Engineer: How does a nanobody grip a surface that mixes small threonines, long charged side chains and exposed backbone? That is what this site on a Dabb family protein from Sporichthya presents.

The target sequence is: MSGFRHVVMFRWQPEATAEQREAAISALGRLKEEVADLGRLSVGLDAGLAEGNADVVVVGDFPNSEAYLAYQSDPRHTKVVTEYLRPIIAERVALQYEL

The starting nanobody, numbered sequentially along its chain, is: QVKLQESGGGLVQPGESLTLSCAVSVRSISGFDLGWYRQAPGKQREMVASIYAGGGTEYLDSVKGRFTVSRDNTKNTVKLQMNSLKPEDTAIYYCNAFSAGARIPRNYWGQGTQVTVSS

Modelled complex:
């Protein structure tokens, strides 16, 4: 599979509760399974080894940029964004590149 | 600095309508994803309606058909038309703006406006 990779990192708002953070991570885990037709997602939590790190990373591997764009606009993805992430994230940093 | 100012909240009877408005203090909202969230006492903040920079919308299932979100890029406003209001719609309603088109997208919130639907 020729490859296209999306990487995004989030930092939680200070007000985000443990329950909210856990629900968001669980929602991302379900999303990983639900969008397997478009690409392969990996979700990672910061290991706590340094101050100043982001809190969560999502890495998505797709066949090409068109598949990434389809994922970006897919309701399964946008629902997770608006219902679980938007309420509790402070910042988001992302990039995409060809493999 | 981005400021969001909500208006239009109030006390209404069941079945009545309200229009919420949010002024966004930026040069242009065209690159922003916008939305309305609400929070009732003792509950978590929940998405009510979202409108993306490209014009697509999403709604909470319980408000579909009753609420309509719209944006005016020339006036830098986002509105929520709330029809057929029910007591369960009682909450503080917050305007949200996410600078999706910026180099480093950031999340912004208004102070909220109270909507109370009497029973």
């Amino acid at each position: 599979m020729s490859g296209f990779r999306h990487v995004v990192m989030f930092r939680w708002q200070p007000e985000a509760t443990a329950e909210q953070r856990e629900a968001a991570i669980s929602a991302l885990g379900r999303l990983k399974e639900e969008v397997a037709d478009l690409g392969r997602l990996s979700v990672g939590l910061d290991a706590g080894l340094a101050e100043g790190n982001a809190d969560v990373v999502v890495v998505g591997d797709f066949p090409n940029s068109e598949a990434y764009l389809a994922y970006q606009s897919d309701p399964r993805h946008t629902k997770v964004v608006t219902e679980y992430l938007r309420p509790i994230i402070a910042e988001r940093v992302a990039l995409q590149y060809e493999l | 600095q981005v400021k969001l100012q909500e208006s239009g909240g109030g006390l209404v009877q069941p079945g009545e309508s309200l229009t919420l408005s949010c002024a966004v203090s930026v040069r242009s909202i065209s690159g922003f994803d916008l939305g309305w969230y609400r929070q009732a006492p003792g509950k978590q903040r929940e998405m009510v309606a979202s409108i993306y920079a490209g014009g697509g919308t999403e709604y909470l299932d319980s408000v579909k058909g009753r609420f309509t979100v719209s944006r005016d890029n020339t006036k830098n406003t986002v509105k929520l038309q709330m029809n057929s209001l029910k007591p369960e719609d009682t909450a503080i309603y917050y305007c949200n703006a996410f600078s999706a088109g910026a180099r480093i997208p950031r999340n912004y919130w208004g102070q909220g406006t109270q909507v109370t639907v009497s029973s």

Analyst: The target offers helical residues T78, K79, T82, E83 and R86, a loop with P87 and I89, and a strand from A90 to V93. All the structures here are models, so every effect on binding is a prediction rather than a measurement. Each variant is compared with the template, our best design up to that point.

Engineer: Start with S50G. Binder S50, in CDR2, only grazes target T82. What does that do to target engagement?

Analyst: Engagement is predicted to weaken. The variant has no reliable placement on the target. So marginal a contact hardly explains that, though glycine may loosen the strand that supports CDR2.

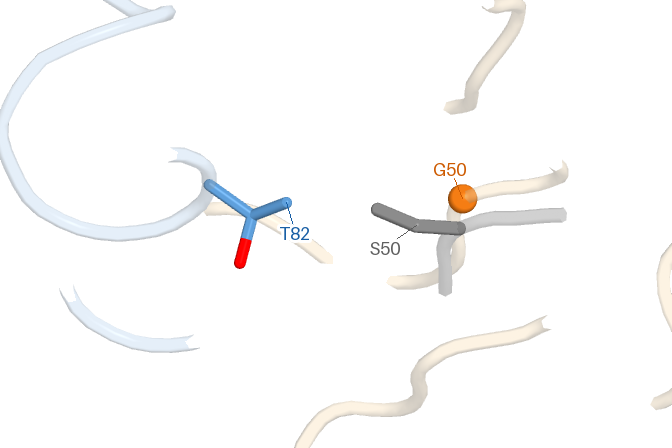
S50G near target T82, with the old side chain gray, the new one orange and target residues blue. Throughout, dashed lines are the polar contacts of just the one model drawn; only those that persist from model to model count as bonds in the text.

Engineer: Binder D33, in CDR1, brushes target R86. Does D33S bind better or worse than the template?

Analyst: Far worse, by prediction, and the docking becomes uncertain. Serine removes a negative charge near the arginine, which may matter more than the light contact suggests.

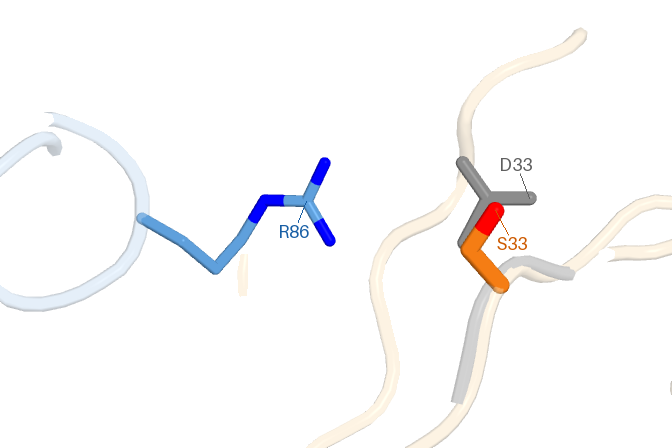
D33S laid onto the earlier design's pose, beside target R86.

Engineer: In CDR3, binder N107 hydrogen-bonds to the backbone of target R86 and I89. If we make N107Y, do we lose affinity?

Analyst: Yes, predicted affinity falls sharply, and no dependable binding mode remains. A compact amide suits exposed backbone, and tyrosine probably cannot reproduce those bonds in the same space.

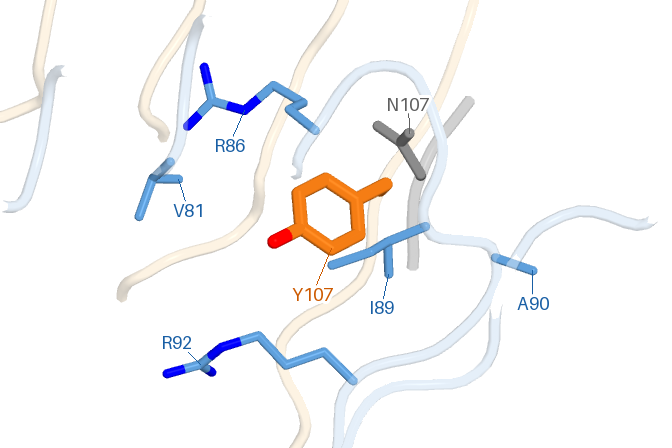
N107Y among target V81, R86, I89, A90 and R92.

Engineer: Binder E58, in CDR2, hydrogen-bonds to target T78 and T82 and rests against T78. What follows from E58A?

Analyst: Much weaker engagement is expected, with the binder's position left in doubt. Alanine has neither the reach nor the carboxylate to accept bonds from the threonine hydroxyls, so an anchor on the helix is probably lost.

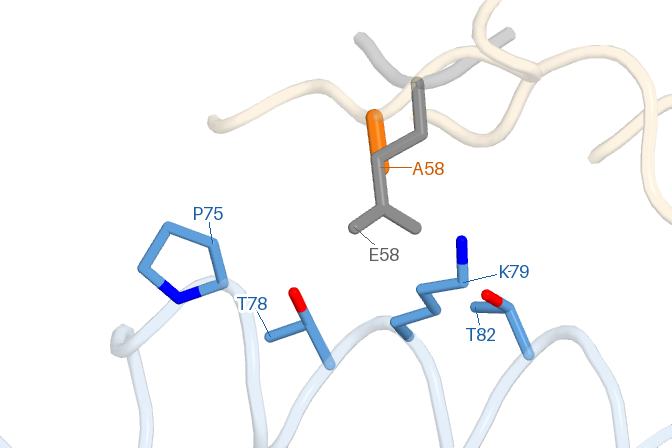
E58A with target P75, T78, K79 and T82.

Engineer: Binder N96, at the base of CDR3, lies against target R86. Is N96T better or worse?

Analyst: Much worse in the models, which settle on no convincing complex. Threonine is also small and polar, but it branches close to the backbone. The fit beside R86 may depend on asparagine's particular shape.

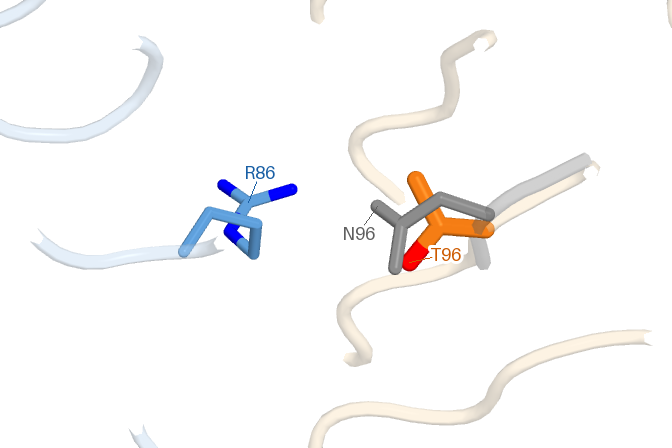
N96T next to target R86.

Engineer: The ring of binder Y52, in CDR2, sits against target T78 and T82. Does Y52N cost us affinity?

Analyst: No, predicted affinity rises, and this variant becomes the template. Asparagine makes no lasting contact with the target, so the contacts don't explain the gain. Tyrosine may carry a penalty here that offsets its packing.

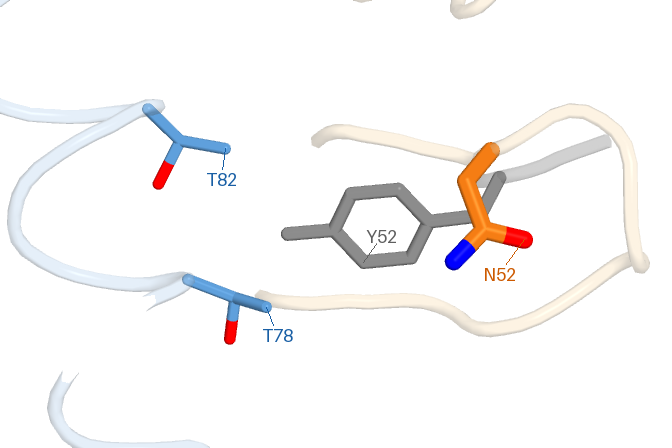
Y52N opposite target T78 and T82.

Engineer: Binder I104, in CDR3, just reaches target R92 and V93. What would I104L do to engagement?

Analyst: Probably little, as predicted binding is about equal, so the template keeps isoleucine. Leucine skims only R92. Such a peripheral position seems indifferent to which of these hydrophobic isomers it holds.

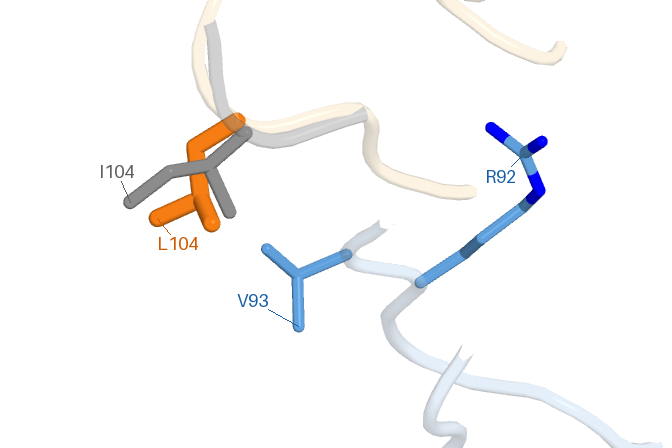
I104L near target R92 and V93.

Engineer: Back to binder N96, still against target R86. Does N96Y leave binding better or worse?

Analyst: Far worse, as modelled, with no trustworthy arrangement of the two proteins. The ring may crowd R86. Since both a small branched residue and a large aromatic one fare badly, I infer a closely fitted space.

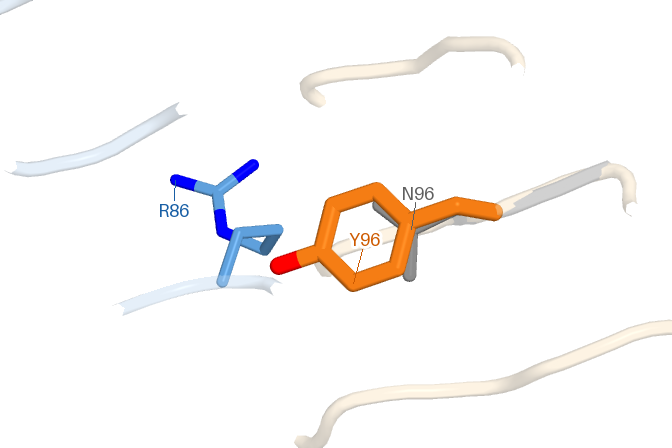
N96Y laid onto the earlier design's pose, beside target R86.

Engineer: The template's N52 has no steady partner on the target. If we make N52F, does affinity drop?

Analyst: No, it is predicted to increase, and F52 goes into the template. The ring lies against target T78 and T82, plausibly covering their methyl groups without a tyrosine hydroxyl to accommodate. The gain comes despite losses in CDR3: binder P105 gives up a backbone hydrogen bond with target R92, and binder R106 and N107 lose their packing against target E91 and A90, respectively.

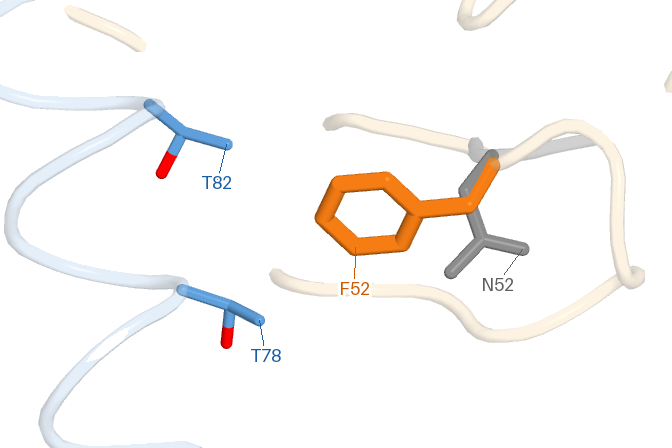
N52F with target T78 and T82.

Engineer: Binder F98, in CDR3, leans on target R86 and R92. What should we expect from F98H?

Analyst: Much weaker predicted engagement. Histidine keeps only the R86 contact. Binder R106 also loses its salt bridge with target E91, and binder N107 its hydrogen bonds to the backbone of target I89 and A90. A smaller, more polar ring probably fills the space by the arginines poorly, unsettling the rest of CDR3.

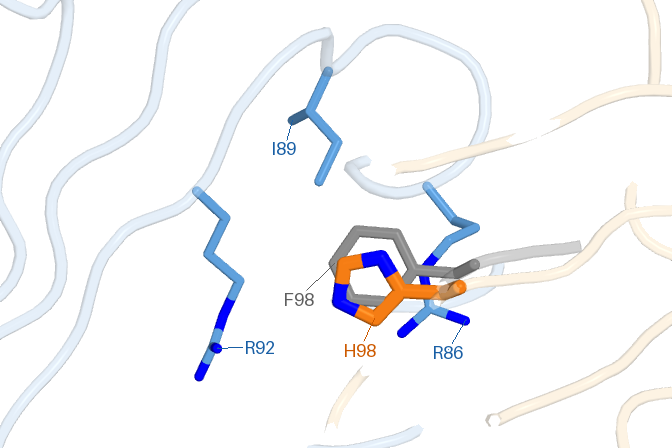
F98H with target R86, I89 and R92.

Engineer: Binder F52 now covers target T78 and T82. Is F52T an improvement or a setback?

Analyst: A large predicted setback. Threonine holds no steady target contact, and the return of the backbone bond between binder P105 and target R92 doesn't compensate. It is probably too short to replace the ring, although length cannot be everything, since asparagine outperforms tyrosine here.

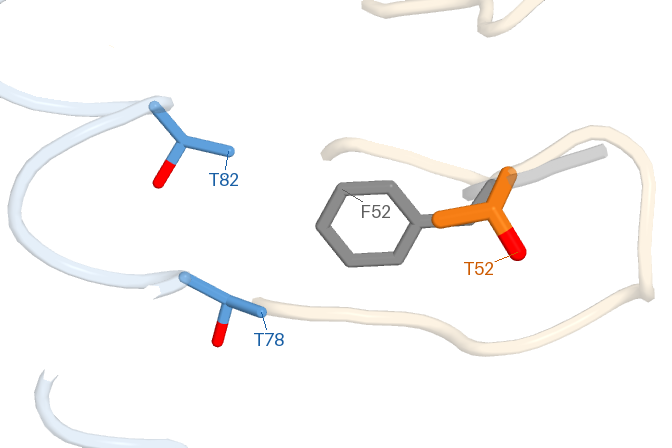
F52T opposite target T78 and T82.

Engineer: Binder P105, in CDR3, lightly touches target A90, E91 and R92. Do we lose affinity with P105T?

Analyst: Yes, computed affinity falls steeply. Yet T105 forms a backbone-to-backbone hydrogen bond with target R92, and binder F98 gains contact with target I89. Those additions don't account for a loss. The branched, polar side chain may sit awkwardly beside the strand.

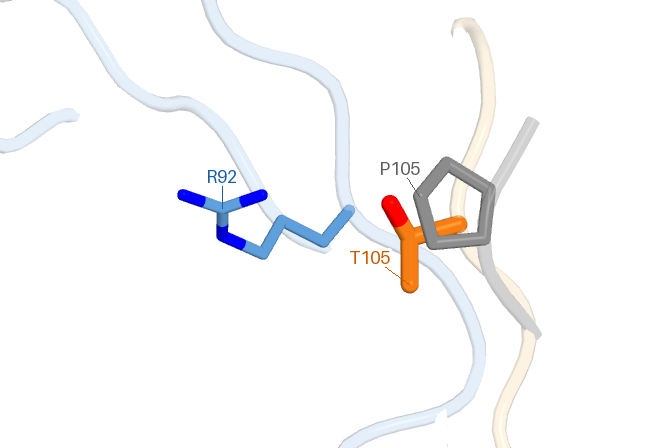
P105T beside target R92.

Engineer: In the present template, binder D33 forms a salt bridge with target R86. What is the consequence of D33P?

Analyst: Engagement is predicted to be far weaker, and the models give no firm placement. Proline removes the charge and may also distort CDR1. Serine lacks that charge too, so the missing carboxylate is the simplest explanation for both results.

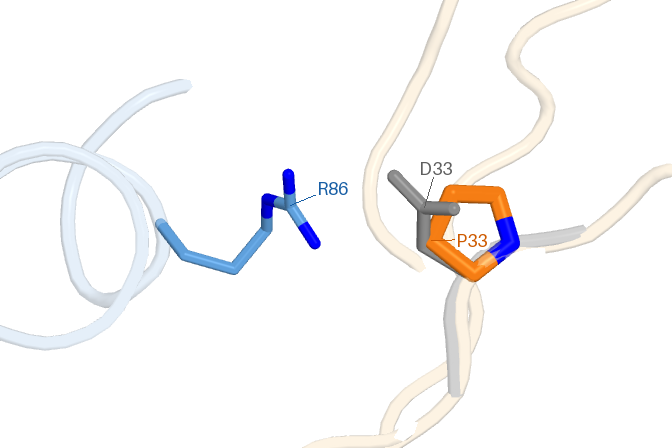
D33P laid onto the earlier design's pose, near target R86.

Engineer: Binder P105 still only skims target A90, E91 and R92. Does P105A bind better or worse?

Analyst: Far better, by prediction, so A105 joins the template. Alanine makes a backbone-to-backbone hydrogen bond with target R92 and nestles against it. Elsewhere on the binder, F98 gains contact with target I89, the backbone of A100 bonds to R92, and I104 settles against E91. Threonine also gives the backbone pairing and the I89 contact, so those alone are insufficient. A small, unbranched side chain probably lets the whole loop lie closer to the strand.

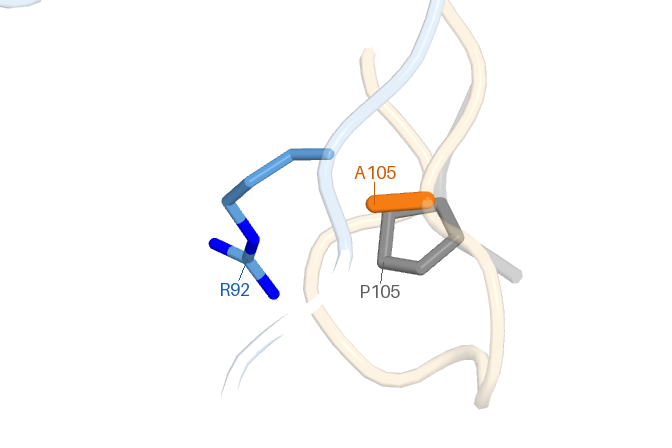
P105A beside target R92.

Engineer: Take F52Q, where the binder's ring again lies on target T78 and T82. Is any affinity lost?

Analyst: Yes, predicted affinity falls. Glutamine only grazes T78, and binder E58 stops resting against target K79. A flexible polar chain seems a poorer cover for this patch than a flat nonpolar ring.

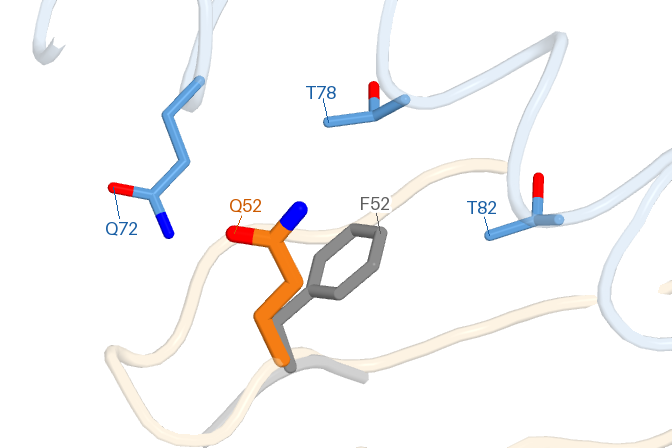
F52Q with target Q72, T78 and T82.

Engineer: Binder Y59, in CDR2, hydrogen-bonds through its backbone to target K79. How does Y59F affect engagement?

Analyst: Predicted engagement is about the same, and the template keeps tyrosine. F59 makes the same bond. Because it comes from the backbone, the side-chain hydroxyl probably contributes little.

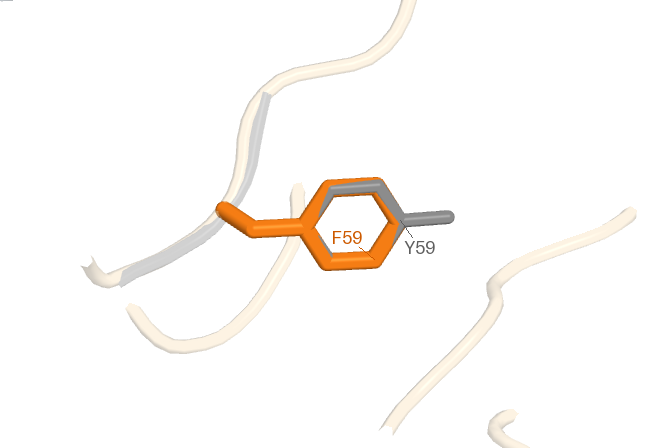
Y59F, with no target residue close enough to be drawn.

Engineer: Binder F98 now contacts target R86, I89 and R92. Does F98Y come out better or worse?

Analyst: Far worse in the predictions. Tyrosine keeps both arginines but loses I89. Binder R106 gains packing against target E91, while binder A100 loses its bond to R92 and A105 its packing there. The hydroxyl probably adds bulk and polarity where the loop needs a close fit. Like histidine, it suggests that aromaticity alone is not enough.

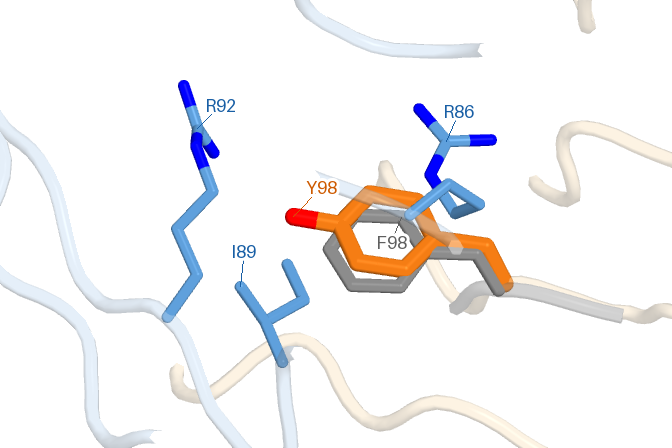
F98Y with target R86, I89 and R92.

Engineer: Which design comes out best overall?

Analyst: The one carrying Y52F/P105A. It is predicted to bind far better than the starting nanobody, and its interface is modelled with confidence.

Its sequence is: QVKLQESGGGLVQPGESLTLSCAVSVRSISGFDLGWYRQAPGKQREMVASIFAGGGTEYLDSVKGRFTVSRDNTKNTVKLQMNSLKPEDTAIYYCNAFSAGARIARNYWGQGTQVTVSS

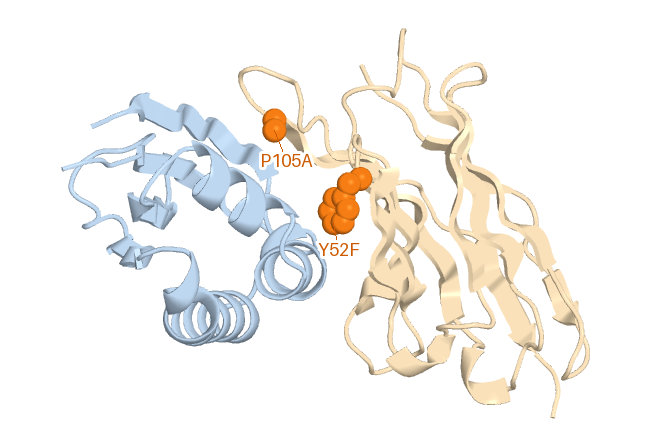
The whole final complex, with the target pale blue, the binder pale orange and the side chains that differ from the start as orange spheres.

Engineer: So what does this target want from a binder?

Analyst: Along the helix, the predictions favor a nonpolar ring at binder position 52 over target T78 and T82, with E58 hydrogen-bonding to both. Around target R86, they favor the negative charge of binder D33, the compact amide of N96 and the plain ring of F98, which also reaches target I89 and R92.

Toward the strand, they favor binder N107 for bonding to exposed target backbone, and a small, unbranched alanine at 105 beside target R92. Binder R106 pairs with target E91, while framework Y37, M47 and W109 cover target T82, E83, R86 and P87, though no variant tests those binder residues.

Binder positions 59 and 104 appear to tolerate conservative substitutions. The predictions argue against glycine at 50, removing the carboxylate at 33 or 58, branching at 96 or 105, bulky rings at 96 or 107, and polar replacements for the phenylalanines at 52 and 98.